Engineer: The target is a MobA-like NTP transferase domain-containing protein from Devosia: MTAPRRVVALVLAAGRATRFGSDKLRHPLNGRPLGEHIAVTLAELPLAARLAVCPAARRGLFAPYGFEVIDNPHPEQGMGVSLALGATRAIALDADALLVCLADMPFVTVAHLDALLAVRMPVVATTCDGTRSPPAVFARELLHELASLAGDQGARHLLKSAATVAAPADLVRDFDTPDDLG

The starting design is a 72-residue minibinder: QYINRGFTEEQIRTYNLEDAKKALEIVKLLQKRAKARGAPEEDIEHYEKAKKTLKKVIKERKKEEKAKKKKQ

This is the structural model for those sequences.
């Protein structure tokens, strides 16, 4: 009998939020804090574990959704450090794959994440208008490389050769300014 | 297919009162939606176990806060 594939999800939520004058991930969007939308979506998936990498102040956005929170006190060092922390934990959890999502992309759907997971290639990325981005899936054999990242360039290099699943712009819309929230 | 591994007893026991109350409402919602879509009984039981643990932790955290106020 074959054991199920152990997918670990990782939300990257360490990025700076000062552009809003307060924490943008806590800003209401459709009656829920912006950063909690991906948390709800990931709570619906059958996953082996759910991780969030964020500053301690953001713990309350993710922990109540069944996430293990990993502190990153130095978000200024880039997204690669957050990704490396999550990959390190995923290795310890014996992950077969790491599903990486961004907390500021609230409209990612279960259907899109399922499509990414179904592709079964070493790296699978979302594509929109020719740009590769998270959500992305990294297979087990890439986790040690992810765990060694020190900056953003290594992650972008891995996405360069990724298989892709297309998404409409609305699905991958991120929120960078208060005007984005309306 | 995995049973949802979130909301383990170990994880729930790390919650403060605010987080545990929020988690209880979220687990209730997830269980209701799982029932409505006909999810496997294992998923329903997982959420039921999580609700029981959350209720215990909420009671414990309320007792701790009451004792803390009395000391202050």
């Amino acid at each position: 009998m074959t054991a199920p594939r152990r997918v670990v999800a990782l939300v990257l939520a360490a990025g700076r939020a000062t552009r809003f004058g307060s924490d943008k991930l806590r800003h209401p969007l459709n009656g829920r804090p912006l950063g909690e939308h991906i948390a709800v979506t990931l709570a619906e998936l059958p996953l082996a574990a759910r991780l969030a990498v964020c500053p301690a102040a953001r713990r309350g956005l993710f922990a109540p959704y069944g996430f293990e929170v990993i502190d990153n006190p130095h978000p200024e060092q880039g997204m690669g450090v957050s990704l490396a922390l999550g990959a390190t934990r995923a290795i310890a959890l014996d992950a077969d794959a790491l599903l990486v999502c961004l907390a500021d992309m609230p409209f990612v759907t279960v259907a899109h994440l399922d499509a990414l997971l179904a592709v079964r290639m070493p790296v699978v990325a979302t594509t929109c208008d020719g740009t590769r981005s998270p959500p992305a899936v990294f297979a087990r054999e890439l986790l040690h490389e992810l765990a060694s990242l020190a900056g953003d360039q290594g992650a972008r290099h891995l996405l360069k050769s990724a298989a892709t699943v297309a998404a409409p712009a609305d699905l991958v819309r991120d929120f960078d300014t208060p005007d984005d929230l309306g | 297919q995995y049973i949802n591994r979130g909301f383990t007893e170990e994880q729930i026991r790390t919650y403060n009162l605010e987080d545990a109350k929020k988690a209880l409402e979220i687990v209730k919602l997830l269980q209701k939606r799982a029932k409505a879509r006909g999810a496997p009984e294992e998923d329903i039981e997982h959420y039921e176990k999580a609700k029981k643990t959350l209720k215990k932790v909420i009671k414990e955290r309320k007792k701790e806060e009451k004792a803390k106020k009395k000391k202050q």

How does it sit?

Analyst: It covers the target loop from Ala63 to Phe67. Binder Phe7, Asp19, Lys22, Ala23 and Ile26 gather around target Pro64, while binder Asp19, Lys22 and Arg33 form salt bridges with target Arg59, Glu36 and Glu44, respectively. All structures and outcomes here come from computing and comparing models, not from measurement.

Engineer: What about I3L/Q11L? Binder Ile3, in a loop, grazes target Leu47. Binder Gln11, in helix 1, rests on target Gly66 and hydrogen-bonds to the backbone there and at Phe67.

Analyst: This variant is predicted to bind better and becomes the best design so far. Leu3 still only grazes target Leu47, while Leu11 lies against target Gly66 and Phe67. Nonpolar packing may outweigh the lost hydrogen bonds, though neither mutation is tested alone.

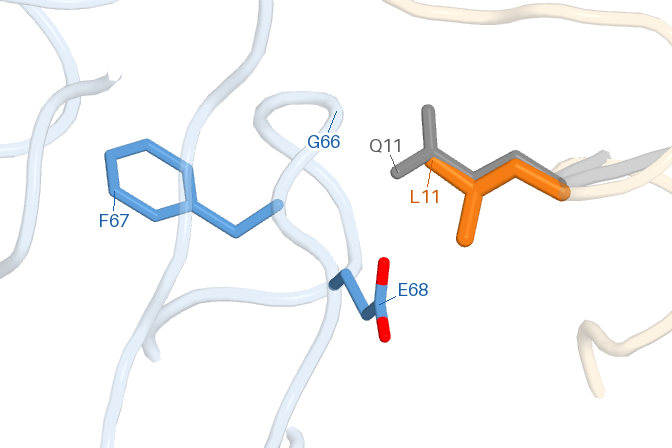
Q11L beside target Gly66, Phe67 and Glu68, with the old side chain gray, the new one orange and target residues blue. The close-ups each come from a single predicted structure, whose polar contacts are dashed; the text follows the consensus of the predictions, so the two can differ.

Engineer: Binder Lys56, in helix 3, has no lasting contact with the target. What does K56V do?

Analyst: It is predicted to be neutral and is not kept. Valine makes no lasting contact either, which probably explains the indifference, although binder Arg5 does lose its packing against target Ala48.

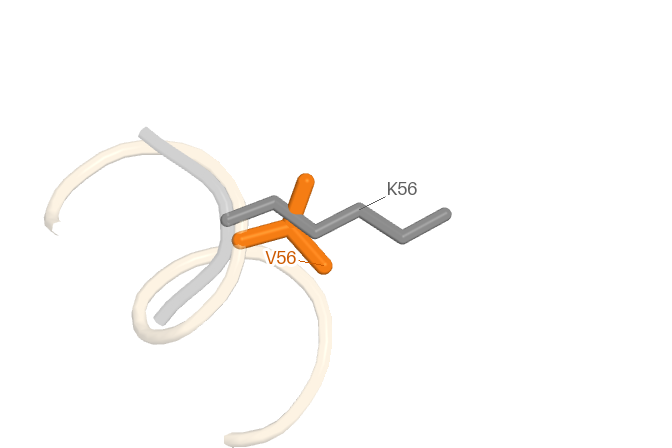
K56V, with no target residue near enough to draw.

Engineer: And Q1Y/A23E/R37Y? The binder's terminal Gln1 brushes target Thr2 and Pro4. In helix 2, Ala23 sits against target Pro64 and Arg37 skims target Glu44.

Analyst: The combination is expected to reduce affinity sharply and is dropped. The binder can no longer be placed reliably. A larger, charged glutamate may not fit where alanine meets the proline ring, but the other mutations could contribute.

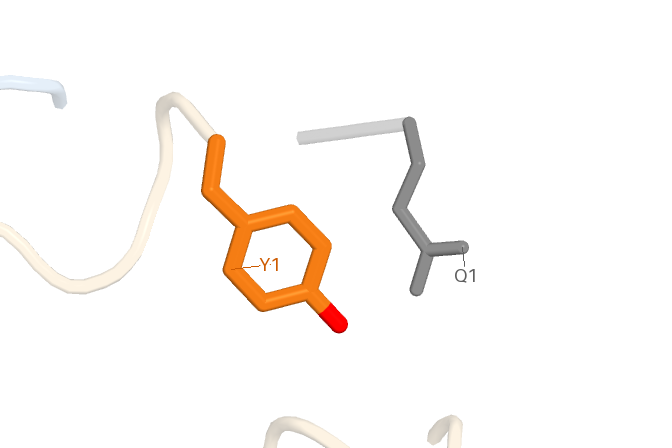
Q1Y, with the variant overlaid on the earlier design's pose and no target residue near enough to draw.

Engineer: In the best design so far, binder loop residue Tyr2 leans on target Pro46. How does Y2L fare?

Analyst: It is predicted to bind worse, so tyrosine stays. Leu2 finds no consistent contact, suggesting that a flat aromatic ring reaches and covers the proline better than a shorter, branched side chain.

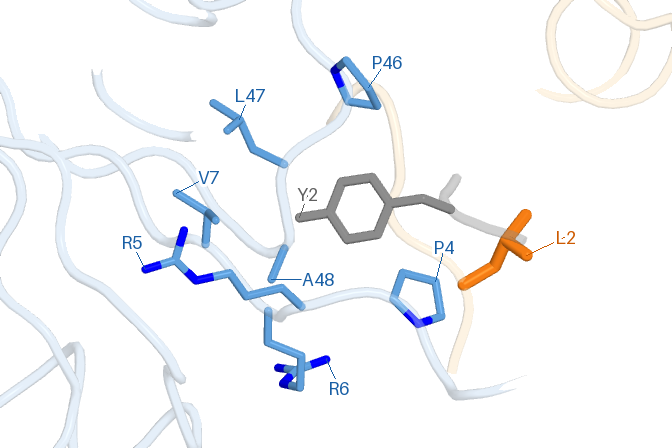
Y2L near target Pro4, Pro46, Leu47 and Ala48.

Engineer: Take R5Y/F7Y/D43I. Binder loop residue Arg5 has a backbone hydrogen bond with target Leu47 and touches Ala48. Binder Phe7, in the same loop, covers target Pro64, Tyr65 and Gly66. Asp43, in binder helix 3, has no regular target partner.

Analyst: Together these are expected to enhance affinity, and all are carried forward. Tyr5 now rests on target Pro46. Tyr7 keeps the ring's contacts and adds hydrogen bonds to the backbone of target Pro64 and Gly66, while Ile43 stays out of the interface. Adding a hydroxyl without sacrificing packing plausibly helps, but the credit cannot be divided.

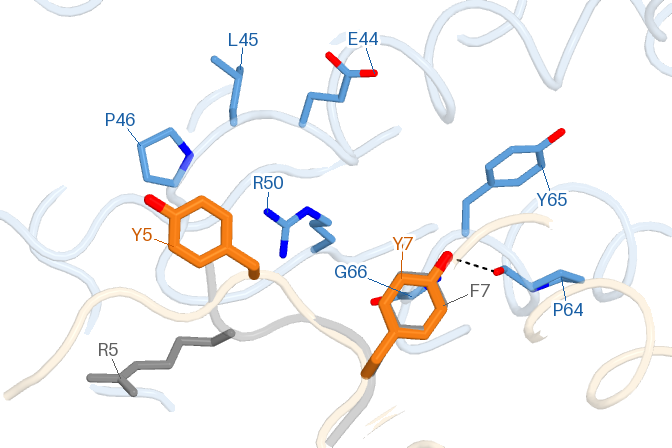
F7Y and R5Y with target Pro46, Pro64, Tyr65 and Gly66.

Engineer: What about D19M/I26L in helix 2? Binder Asp19 currently touches target Pro64, and binder Ile26 touches both Pro64 and Tyr65.

Analyst: The pair is predicted to be strongly deleterious and is set aside. Met19 lies against target Arg59 and Pro64, and Leu26 retains only target Tyr65. The cost may come from removing a negative charge near the arginine, from losing isoleucine's fit against the proline, or both.

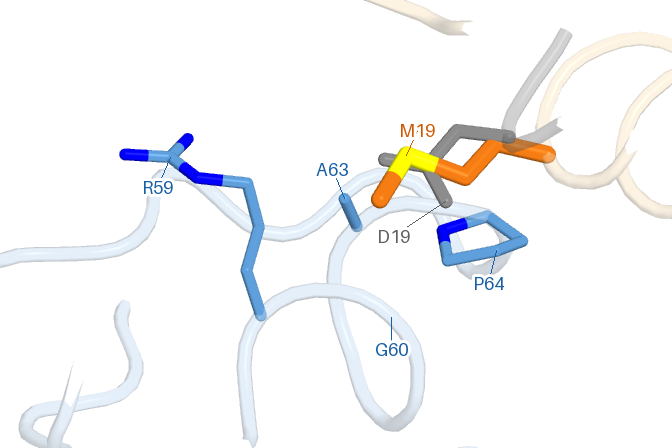
D19M with target Arg59, Gly60, Ala63 and Pro64.

Engineer: And D19E/A23M? Both original binder residues sit against target Pro64.

Analyst: This variant is predicted to bind far worse and is not kept. No dependable pose emerges. The charge is preserved, but both side chains grow, so crowding around the proline is a reasonable guess.

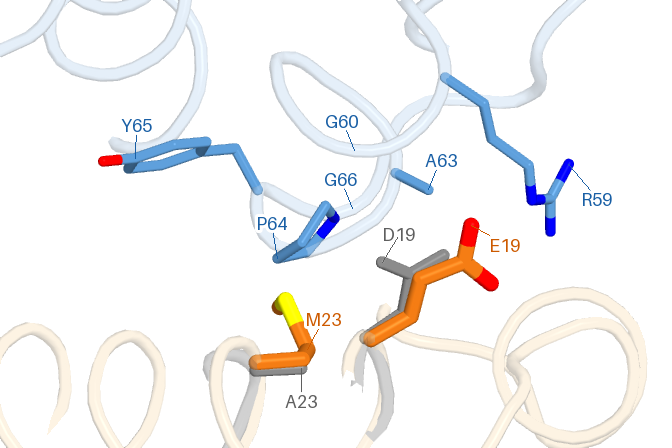
D19E/A23M overlaid on the earlier design's pose, with target Arg59, Ala63, Pro64 and Tyr65.

Engineer: Consider L11S/K22L. Binder Leu11 lies along target Gly66, Phe67 and Glu68. Binder Lys22 forms a salt bridge with target Glu36 and touches Pro64 and Tyr65.

Analyst: That is expected to reduce affinity greatly, so neither mutation stays. The binder's placement becomes uncertain. Serine offers little nonpolar surface and leucine cannot pair with glutamate, so either loss could be responsible.

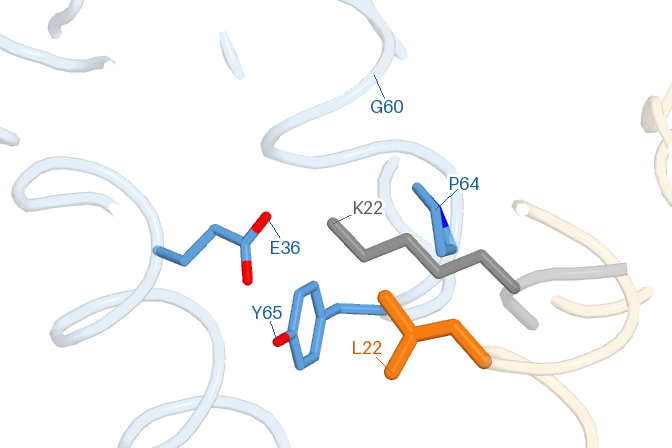
K22L with target Glu36, Gly60, Pro64 and Tyr65.

Engineer: Binder loop residue Asn4 hydrogen-bonds to the backbone of target Ala48. What happens with N4E?

Analyst: On its own it is predicted to be strongly deleterious, and asparagine is retained. Glu4 loses the bond and merely brushes target Leu47. Asparagine's amide can donate a hydrogen bond to a backbone carbonyl and glutamate's carboxylate cannot, which may be the key difference.

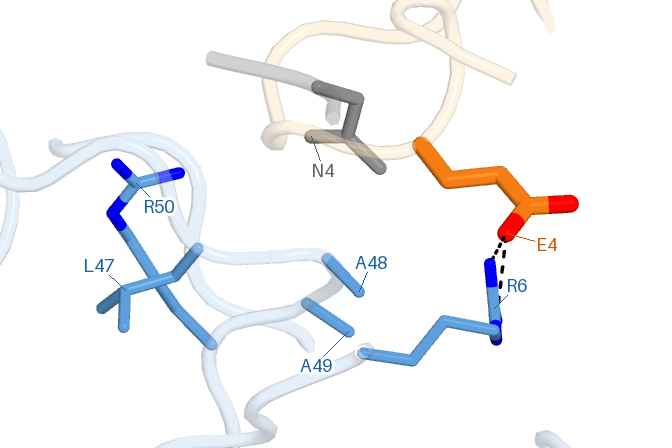
N4E with target Arg6, Leu47, Ala48, Ala49 and Arg50.

Engineer: How about K22M/L30I in helix 2? Binder Lys22 pairs with target Glu36 while lying over Pro64 and Tyr65, and binder Leu30 contacts target Glu44.

Analyst: It is predicted to bind worse and is dropped. Met22 preserves the packing without the salt bridge, and Ile30 only skims target Ala43 and Glu44. Lysine's charge may matter beyond its long chain, though the looser contact at position 30 could also explain this.

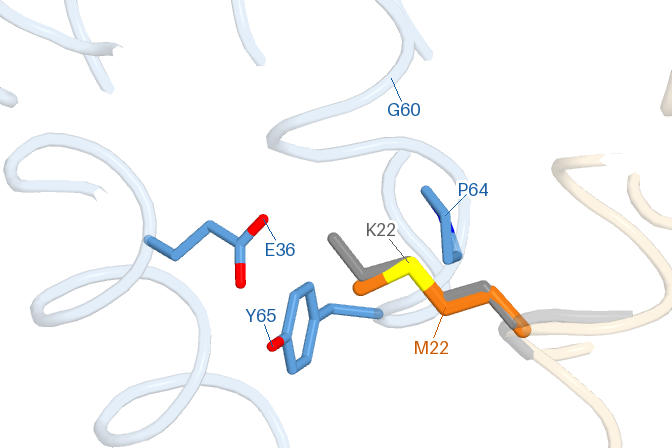
K22M with target Glu36, Gly60, Pro64 and Tyr65.

Engineer: Binder Tyr7 covers target Pro64, Tyr65 and Gly66 and hydrogen-bonds to that loop's backbone. What does Y7L do?

Analyst: It is expected to reduce affinity severely, so Tyr7 stays. The variant has no trustworthy placement. Leucine lacks both ring and hydroxyl, which suggests that the tyrosine anchors the binder here.

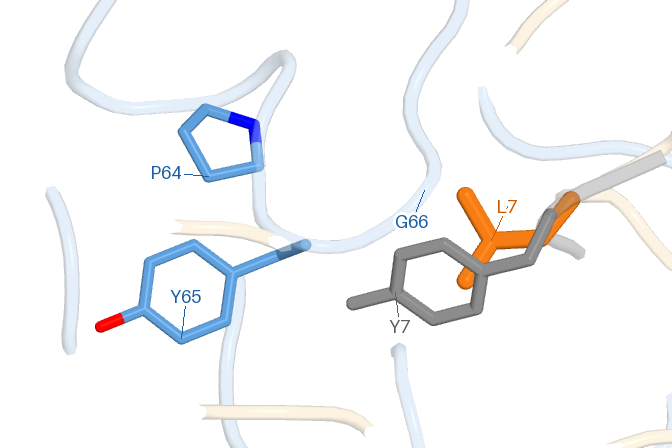
Y7L overlaid on the earlier design's pose, with target Pro64, Tyr65 and Gly66.

Engineer: And E10A? Binder Glu10, in helix 1, makes no sustained target contact.

Analyst: The mutation is predicted to be beneficial and joins the best design so far. Ala10 makes no sustained contact either, but binder Asn4 gains a backbone hydrogen bond to target Arg50. The effect may be indirect, since contacts at position 10 do not explain it.

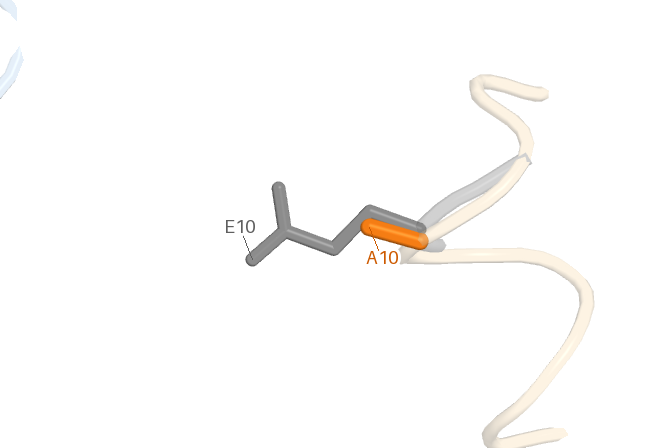
E10A, with no target residue near enough to draw.

Engineer: Binder Ile26 rests on target Pro64 and Tyr65. How does I26M compare?

Analyst: It is predicted to bind worse, and isoleucine remains. Met26 reaches target Val40 and keeps Tyr65 but leaves Pro64, as leucine does at this position. Isoleucine's branch close to the backbone seems better shaped to meet the proline.

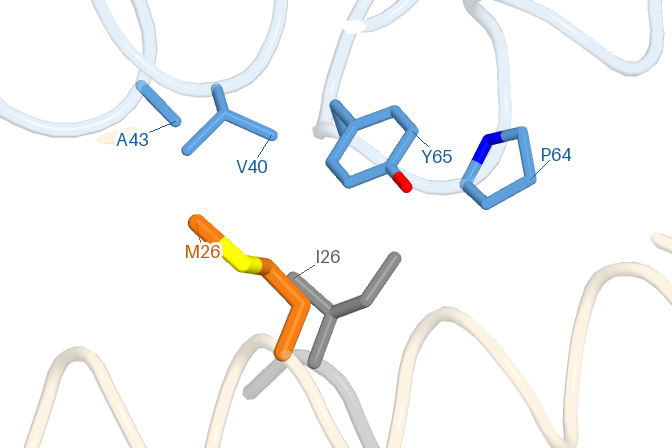
I26M with target Val40, Ala43, Pro64 and Tyr65.

Engineer: What about D19S/K22I? In the best design so far, binder Asp19 and Lys22 both touch target Pro64 and form salt bridges with target Arg59 and Glu36, respectively.

Analyst: These mutations are predicted to be highly deleterious and are not adopted. No reliable arrangement of the complex appears. Removing both charges probably costs pairings that help orient helix 2, though their separate shares are unknown.

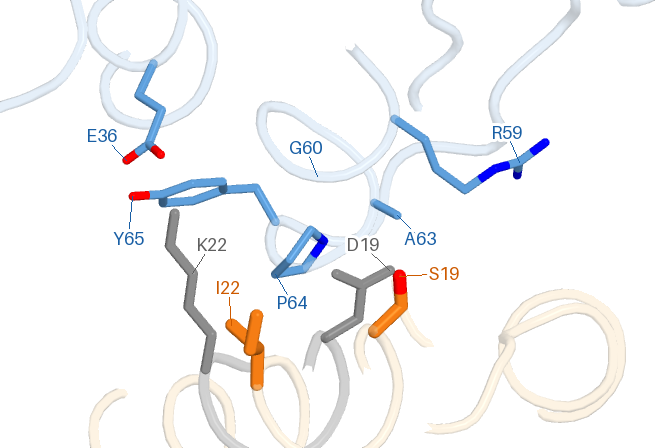
D19S/K22I with target Glu36, Arg59, Pro64 and Tyr65.

Engineer: Binder loop residue Tyr15 lies against target Ala63 and hydrogen-bonds to its backbone. What does Y15E do?

Analyst: The variant is predicted to bind far worse and is discarded. Glu15 has no stable contact, and the binder shifts. Binder Tyr7 picks up target Ala43, Arg50 and a hydrogen bond to the Tyr65 backbone, while binder Asn4 loses its hold on target Ala48 and Arg50. Tyr15 therefore appears to help position the whole binder.

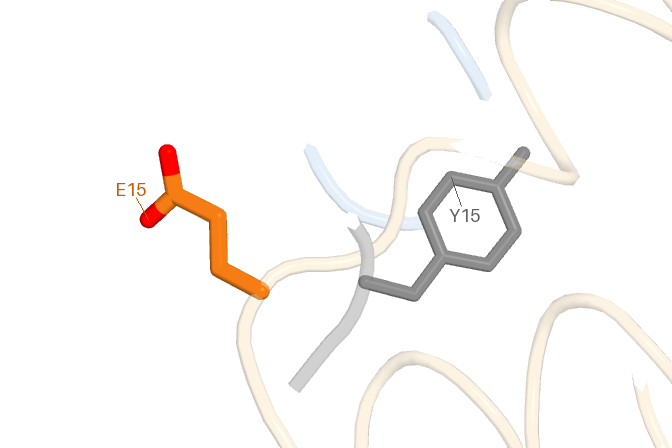
Y15E, with the earlier binder overlaid on the variant's pose and no target residue near enough to draw.

Engineer: Which design is best overall?

Analyst: The one carrying I3L/R5Y/F7Y/E10A/Q11L/D43I. It is predicted to bind far better than the start, with a confidently modelled interface. Its sequence is: QYLNYGYTEALIRTYNLEDAKKALEIVKLLQKRAKARGAPEEIIEHYEKAKKTLKKVIKERKKEEKAKKKKQ

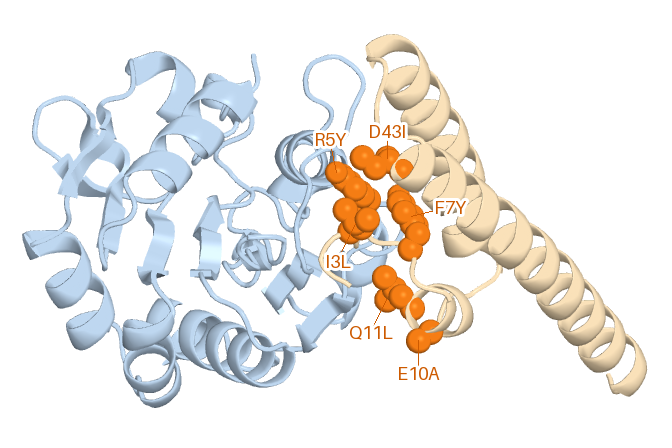
The final complex, with the target pale blue, the binder pale orange and side chains that differ from the start as orange spheres.

Engineer: So what does this target want from a binder?

Analyst: The predictions favor close packing around target Pro64 and hydrogen bonds to exposed backbone. On the binder, that means tyrosines at 7 and 15, asparagine at 4 and isoleucine at 26, with tyrosine preferred over leucine at 2. Leucine at 11, tyrosine at 5 and a small alanine at 23 also fit, though their support comes from combined mutations. Around this patch, the models favor complementary charges: binder Asp19 for target Arg59, binder Lys22 for target Glu36, and binder Arg33 and Arg37 for target Glu44. Outside the contact surface, alanine is preferred over glutamate at 10.

The predictions argue against glutamate at binder positions 4 and 15, leucine at 7 and methionine at 26. Less directly, they also warn against enlarging the side chains at 19 and 23 or removing the charges at 19 and 22.